# Design review: a nanobody against a GIY-YIG domain-containing protein

Target, a GIY-YIG domain-containing protein from Alphaproteobacteria: MADKPTSAGHVSPPRGLKPHHPTPNYVYLIATCDAGQTRSYVGWTTDLEKRLAAHNAGTGAKSTRGRQWRLIHSEVFKTRGEAMAREYALKKDRSARRALMHAAGLDGGSV

Starting nanobody, numbered sequentially along the chain: QVQLQESGGGLVQAGGSLRLSCAASGSISNFIATDWDRQAPGKQRELVATIFRRGGTYYADSVKGRFTISRDNAKNTVYLQMNSLKPEDTAVYYCNANLQVRGRITEHYWGQGTQVTVSS

Here is the predicted structure of the unmutated complex.
Amino acid sequence: MADKPTSAGHVSPPRGLKPHHPTPNYVYLIATCDAGQTRSYVGWTTDLEKRLAAHNAGTGAKSTRGRQWRLIHSEVFKTRGEAMAREYALKKDRSARRALMHAAGLDGGSV
Amino acid sequence: QVQLQESGGGLVQAGGSLRLSCAASGSISNFIATDWDRQAPGKQRELVATIFRRGGTYYADSVKGRFTISRDNAKNTVYLQMNSLKPEDTAVYYCNANLQVRGRITEHYWGQGTQVTVSS
């Protein structure tokens, strides 16, 4: 009964925690795990493990349902605003995403 | 700078078992995720299994129930136990890890791979 997909689909904008350490804000790139055509998805979260579990459980996003995903790349930011701005930029920058996929050994070159 | 070294590959008959090891040159407690991938000749590299920092795991459907990923933080090593091996499991197996370095950028490291050959 290990780590089940618990509240993974409920990642909200970060809230202030007790002020020992600020909550990290991640922008992430995930790619499909199966041997078919590689797809990618960009998102942001305060908890990478929970968010990826949500995507793989079909509760992450409509576009990621029905597929298996793995973490390719992440960037960490101190503020939600920085993370959301970076998420938007990375979503629009196809060449940057392709470069990250290639660096992770997923060059789409199955084609 | 982290180095990953796979070992434990080899030739095994169908139905047999192997345990792969991925030894890291540094602490694996900093790894956000550690993956085993495989690539058979003429095929795309595919993810086989993942273990996350907090202990969650993932397995590709083709290996669920036969493969188990685990880690030993004291030995800085991640393992892939492969049971009930099939000829279709023949591939080069790669360890790779995603870890957070100070600042905003996570780095992704790959080992050089270890060959697993399953004969019928």

All structures and binding outcomes here are computed predictions, with no measurements behind them.

## Step 1: I32V, G55I and R104K

These mutations alter the binder's CDR1, CDR2 and CDR3, respectively. The starting design has no reliable binding pose, so the old residues have no known partners. The combination is predicted to bind worse and is dropped. The pose stays uncertain, and no mutation can be singled out.

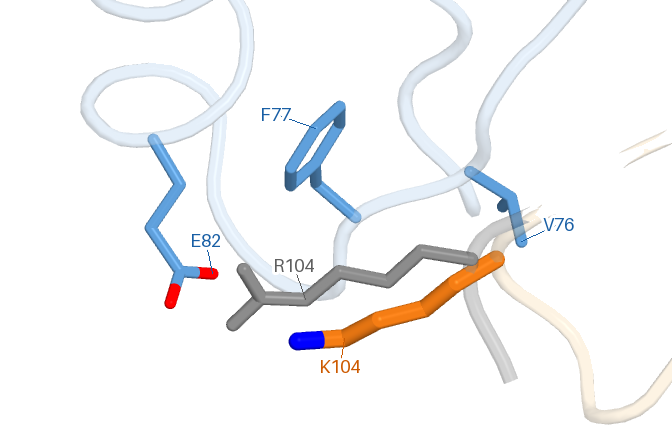
R104K near target Val76, Phe77 and Glu82, with the old side chain gray, the new one orange and target residues blue. Each close-up shows one of several predicted models, with close polar atoms joined by dashes; the text goes by what most predictions agree on, which may be fewer bonds.

## Step 2: R104F

The binder's Arg104, still without defined contacts, becomes an uncharged aromatic residue. The result is a predicted loss. No dependable pose emerges to explain it, and arginine stays.

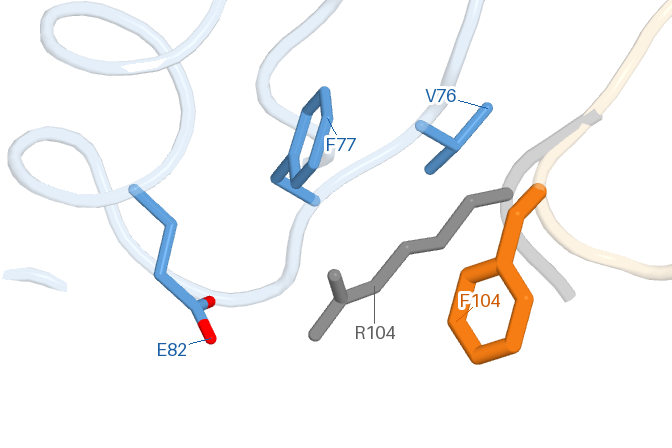
R104F near target Val76, Phe77 and Glu82.

## Step 3: N98G

This mutation strips the side chain from the binder's Asn98 in CDR3, whose partners are also unknown. It is expected to hurt and is set aside. Glycine may loosen the loop, but the placement is too uncertain to tell.

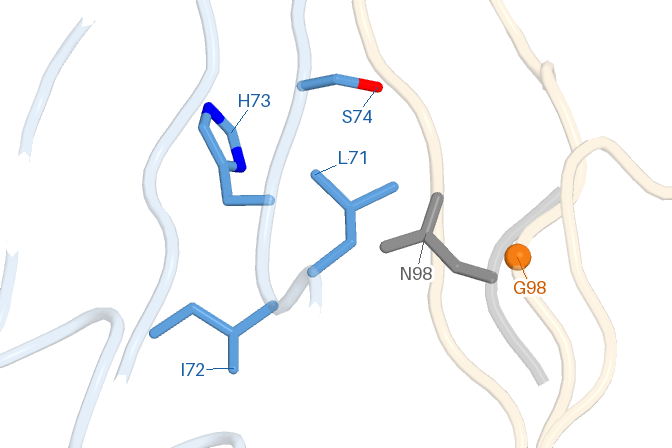
N98G beside target Leu71, Ile72, His73 and Ser74.

## Step 4: N96G

The binder's Asn96, at the base of CDR3, likewise has no assignable contacts. With glycine there, predicted binding is about the same. Gly96 has no consistent contact with the target, and the starting sequence remains the best design so far.

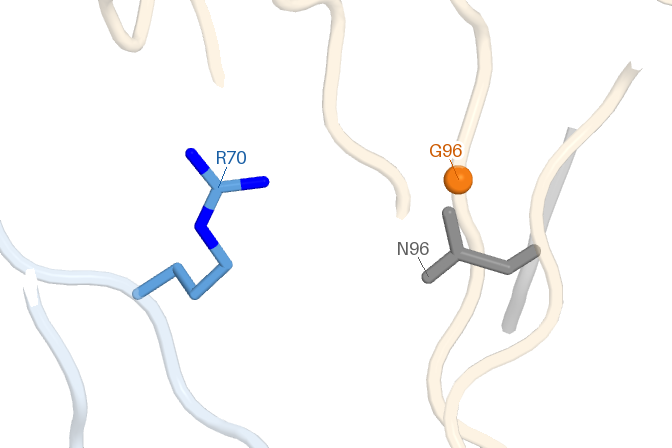
N96G near target Arg70.

## Step 5: Q100Y

Tyrosine replaces the binder's Gln100 in CDR3, another residue with no established partner. The modelled interface improves, and this becomes the best design so far.

A defined pose appears, with Tyr100 resting against target Tyr26 and Val76 and hydrogen bonding to Ser74. All three lie in strands. Tyrosine probably suits this patch because its ring covers nonpolar surface while its hydroxyl offers a polar contact.

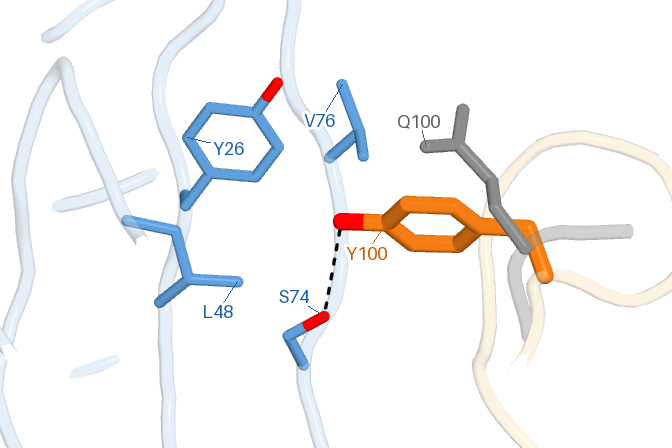
Q100Y among target Tyr26, Leu48, Ser74 and Val76.

## Step 6: H108Q

The binder's His108 in CDR3 hydrogen bonds to the backbone of target Leu71 and Ile72 and lies against Ile72 and Ala104. Glutamine brings a large predicted loss and is rejected. The pose becomes unreliable, perhaps because a flexible amide cannot reproduce the ring's combination of packing and directed hydrogen bonding.

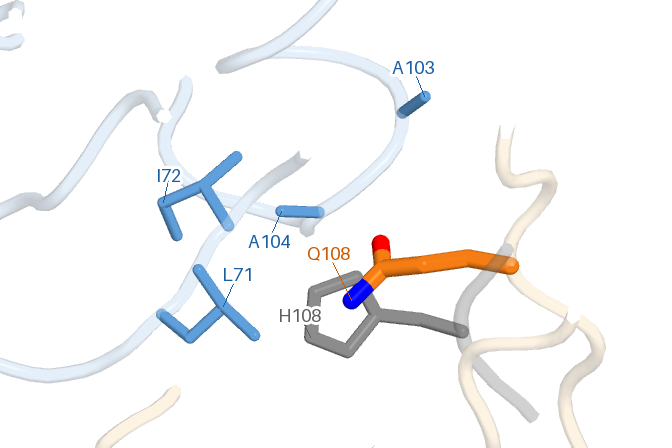
H108Q beside target Leu71, Ile72, Ala103 and Ala104.

## Step 7: R54L

In CDR2, the binder's Arg54 forms salt bridges with target Asp47 and Glu49 and also leans on Glu49. The leucine variant is predicted to bind worse, so arginine is retained. The model no longer settles on a pose, plausibly because leucine cannot pair with this acidic patch.

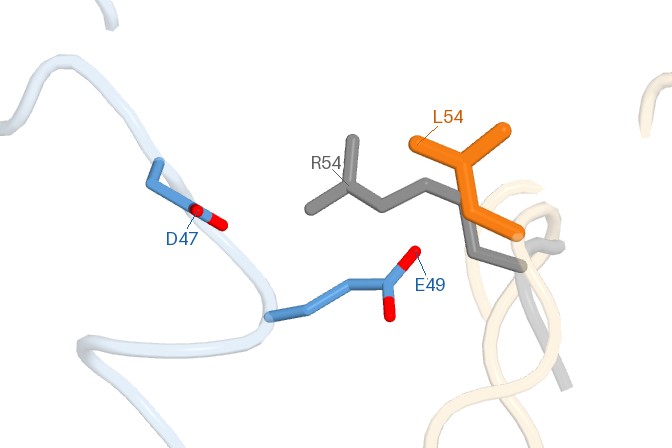
R54L facing target Asp47 and Glu49.

## Step 8: I105V

The binder's Ile105 in CDR3 only grazes target His73, Ser74 and Glu75. Shortening it to valine leaves predicted binding essentially unchanged, and isoleucine stays. Val105 brushes the same residues, suggesting that the missing carbon contributes little here. The backbone of binder Arg53 gains a hydrogen bond to target Glu49, without evident benefit.

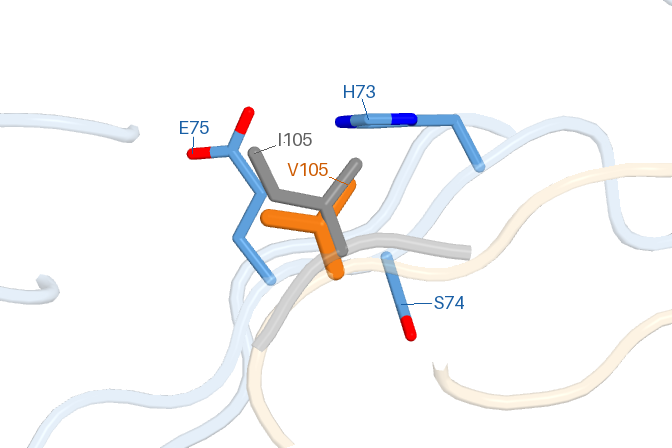
I105V alongside target His73, Ser74 and Glu75.

## Step 9: I32D, D35E and Y100W

In CDR1, the binder's Ile32 lightly touches target Leu48, Leu71 and Ser74, while its Asp35 forms a salt bridge with target Arg70. Binder Tyr100 holds the Tyr26, Ser74 and Val76 patch. The modelled interface deteriorates sharply, and the variant is discarded.

No credible pose remains. A charge beside leucines, a longer salt-bridge partner or a bulkier ring could each be responsible.

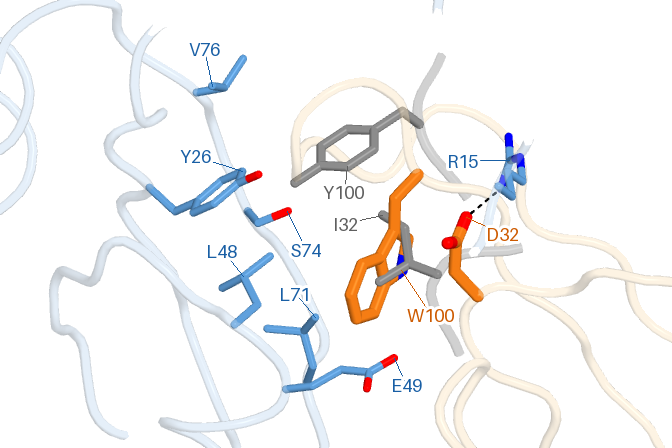
Y100W and I32D, with target residues including Tyr26, Leu48, Leu71, Ser74 and Val76.

## Step 10: R104D

The binder's Arg104 now makes a backbone-to-backbone hydrogen bond with target Val76. Reversing its charge is expected to hurt badly, and the mutation is not kept. The pose is lost, which a backbone contact alone does not explain. Since phenylalanine also fared worse, arginine may help shape the loop or supply useful charge.

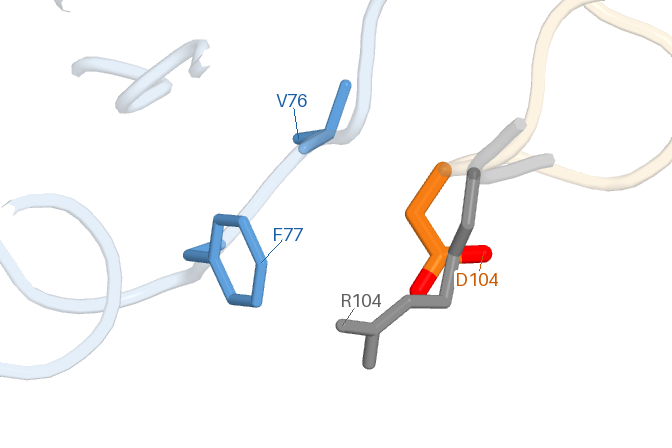
R104D near target Val76 and Phe77.

## Step 11: F52H

The binder's Phe52 in CDR2 sits against Glu49 and Leu52 on a target helix. Histidine gives a predicted loss and is left behind. The variant lacks a trustworthy pose; a more polar ring is probably a poorer partner for the leucine.

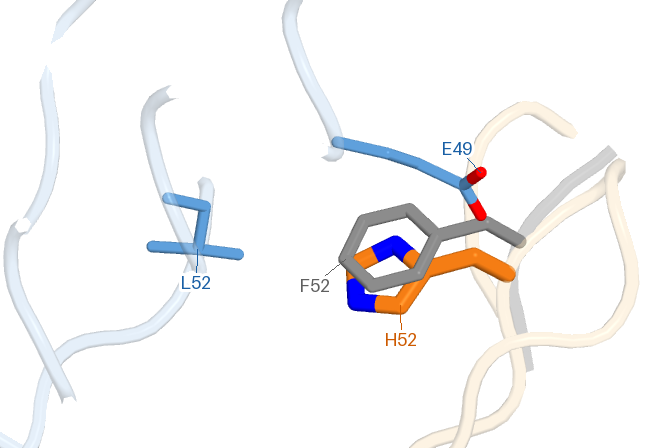
F52H against target Glu49 and Leu52.

## Step 12: F52M, R53S and T106S

Binder Phe52 contacts target Glu49 and Leu52, and binder Arg53 just reaches Glu49. In CDR3, Thr106 lies against target Ser74 and hydrogen bonds to its backbone. The variant is predicted to bind far better and becomes the best design so far.

The pose shifts. Met52 keeps the old contacts and adds target Leu71. Ser53 hydrogen bonds to Glu49 through both backbone and side chain. Ser106 retains the Ser74 hydrogen bonds and adds bonds to target His73.

Elsewhere, binder Ile32 settles against target Leu71, Tyr58 meets target Leu52, and Gln44 hydrogen bonds to target Asp107. Binder His108 loses its Leu71 bond and Ile72 packing, and Trp110 its bond to the target's Ala104 backbone. Flexible methionine and smaller polar residues may allow a closer fit, but the credit belongs to the set.

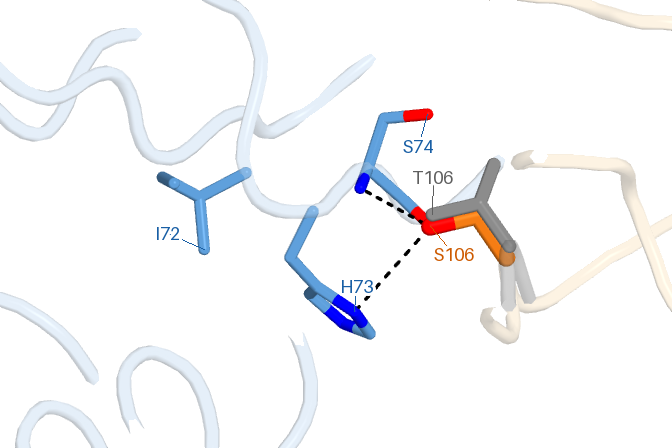
T106S beside target Ile72, His73 and Ser74.

## Step 13: Y59F, N98D and Y100F

Binder Tyr59 in CDR2 skims target Cys33 and Gln68, and binder Asn98 skims Leu71, Ile72 and His73. Tyr100 contacts target Tyr26, Ser74 and Val76, with a hydrogen bond to Ser74. A large predicted loss rules the combination out.

No stable placement is found. Phe100 lacks the hydroxyl for that bond and Asp98 adds a charge near nonpolar residues, but neither effect is isolated.

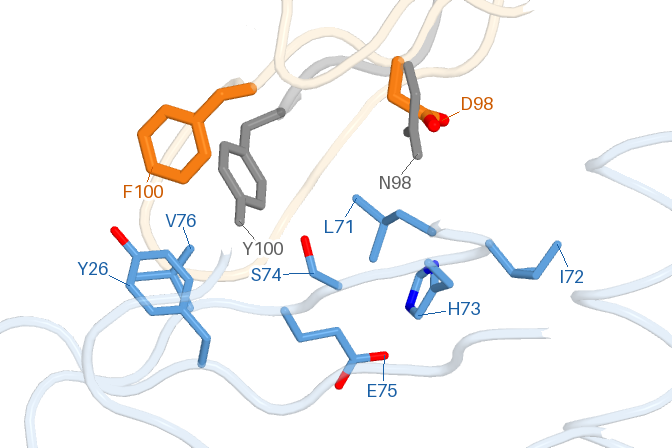
Y100F and N98D, overlaid on the earlier pose, near target Tyr26 and Leu71 through Val76.

## Step 14: G55A

The binder's Gly55 in CDR2 makes only glancing contact with target Glu49. Adding a methyl group is expected to hurt greatly, so glycine stays.

Ala55 lightly touches target Glu49 and Ala53. Binder Tyr58 gains contacts with Ala53, and Leu47 with target Gln68, but Ile105 leaves target Glu75 and Ser106 loses its backbone bond to His73. These distant changes suggest that glycine permits a loop shape that positions the whole binder.

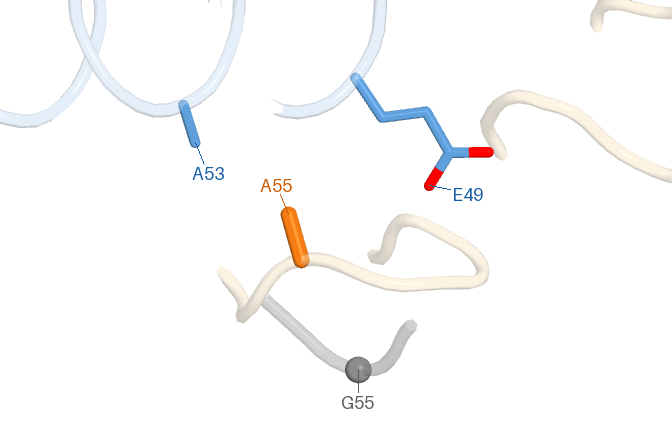
G55A near target Glu49 and Ala53, with the old binder overlaid on the new pose.

## Step 15: Y58H, Y100F and S106K

Binder Tyr58 in CDR2 rests on target Leu52 and Asn56, Tyr100 occupies its strand patch, and Ser106 hydrogen bonds to target His73 and Ser74. The modelled interface deteriorates severely, and none of the mutations is carried forward.

His58 contacts target Ala53 and Asn56 but not Leu52. Phe100 touches target Tyr26 and Leu48, without the Ser74 bond, and Lys106 has no lasting partner. Binder Asn98 gains a bond to the target's Leu71 backbone, while Gln44 loses its bond to Asp107. Weaker attachment along the target strand is a likely cause, though the mutations cannot be separated.

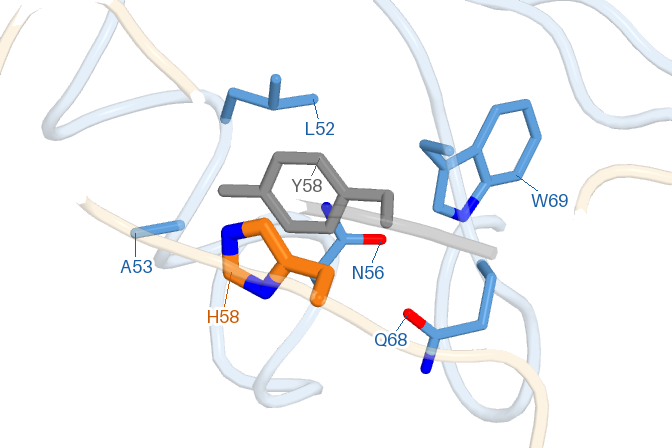
Y58H near target Leu52, Ala53, Asn56, Gln68 and Trp69.

## Step 16: T50D, S53N and N98D

The binder's Thr50 in CDR2 has no regular target contact, Ser53 hydrogen bonds to target Glu49, and Asn98 sits loosely beside Leu71 through His73. This variant is predicted to bind far worse and is dropped. Its pose is unresolved. The added acids may be costly to bury, or asparagine may disturb the Glu49 bonds.

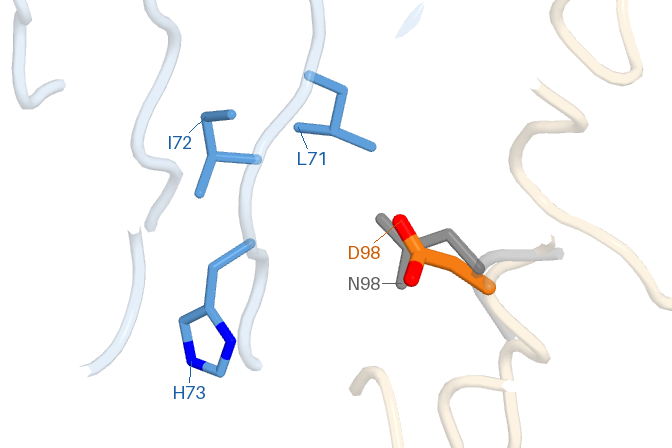
N98D, overlaid on the earlier pose, beside target Leu71, Ile72 and His73.

## Step 17: S53D, Y58W and Y100W

These mutations replace binder Ser53, bonded to target Glu49; Tyr58, against Leu52 and Asn56; and Tyr100, on the Tyr26 patch. The predicted loss is large, and the best design so far stands. No convincing pose survives. Asp53 could repel Glu49, and either tryptophan could crowd its site.

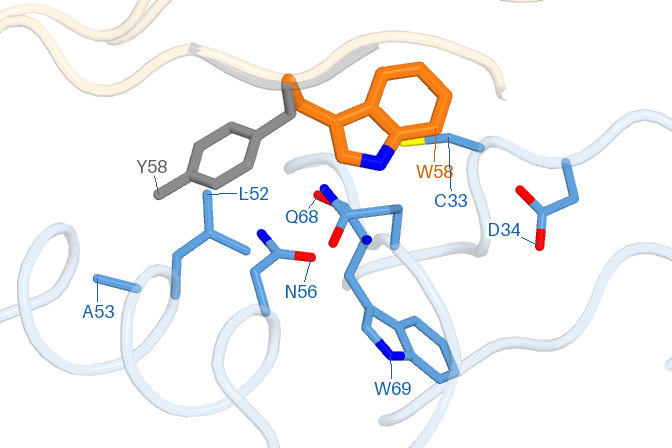
Y58W, overlaid on the earlier pose, with target residues including Leu52, Ala53, Asn56 and Trp69.

## Step 18: I105L

The binder's Ile105 now lies against target Glu75. Its isomer leucine is expected to hurt and is not adopted. Leu105 touches the same residue, so the contacts offer no explanation. Valine was tolerated in an earlier design, hinting that branching next to the backbone helps hold an extended conformation.

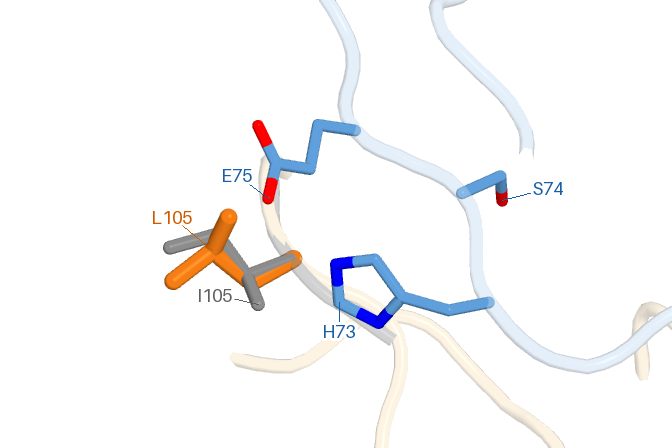
I105L alongside target His73, Ser74 and Glu75.

## Step 19: F31I

The binder's Phe31 in CDR1 has no persistent contact with the target. Isoleucine yields a predicted gain and is kept. Ile31 also stays clear of the target, but binder Asn98 gains a hydrogen bond to the backbone of target Ile72. The benefit is probably indirect, perhaps through how CDR1 sits against CDR3.

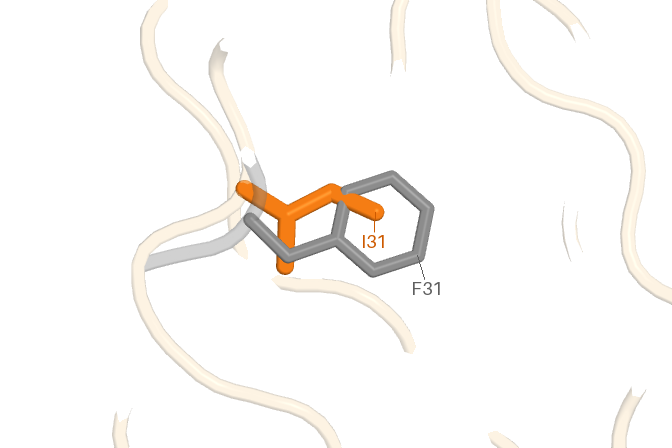
F31I, with no target residue close enough to draw.

## What the predictions favor

The best design overall carries F31I, F52M, R53S, Q100Y and T106S. It has a confidently modelled interface and is predicted to bind far better than the start.

Final sequence: QVQLQESGGGLVQAGGSLRLSCAASGSISNIIATDWDRQAPGKQRELVATIMSRGGTYYADSVKGRFTISRDNAKNTVYLQMNSLKPEDTAVYYCNANLYVRGRISEHYWGQGTQVTVSS

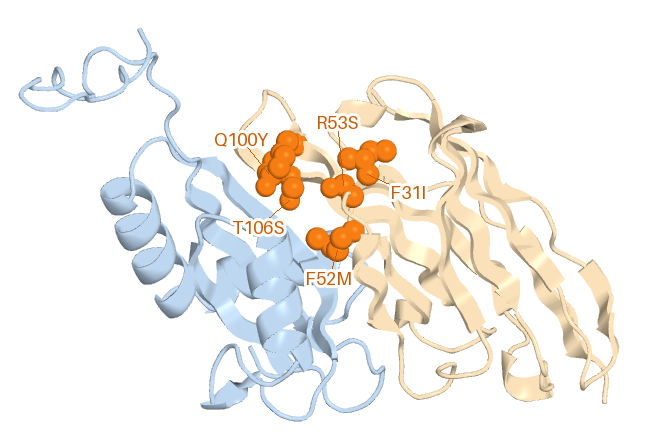
The final complex, with the target pale blue, the binder pale orange and side chains that differ from the start as orange spheres.

Along the target strand from Leu71 to Val76, the predictions favor backbone hydrogen bonding from binder positions 98, 104, 106 and 108. Tyr100 supplies a ring and hydroxyl for target Tyr26, Ser74 and Val76. His108 combines a backbone bond with packing against target Ala103 and Ala104. A small hydroxyl residue fits position 106, and a beta-branched one fits 105. Arg104 is preferred despite lying near target Lys78.

Around the target's Glu49 helix, the favored binder has hydrophobic Met52, small polar Ser53, positive Arg54 for Asp47 and Glu49, Gly55 for loop shape, and aromatic Tyr58. Binder Asp35 and Asp37 pair with target Arg70, while Ile32 covers Leu71 and framework Leu47 and Trp110 add packing. Ile31 is favored without touching the target.

The clearest mutations to avoid, each a predicted loss by itself, are F52H, R54L, G55A, N98G, R104F, R104D, I105L and H108Q. Added acids at binder positions 32, 50, 53 or 98, and phenylalanine or tryptophan at 100, appear only in losing combinations, so their individual costs remain uncertain.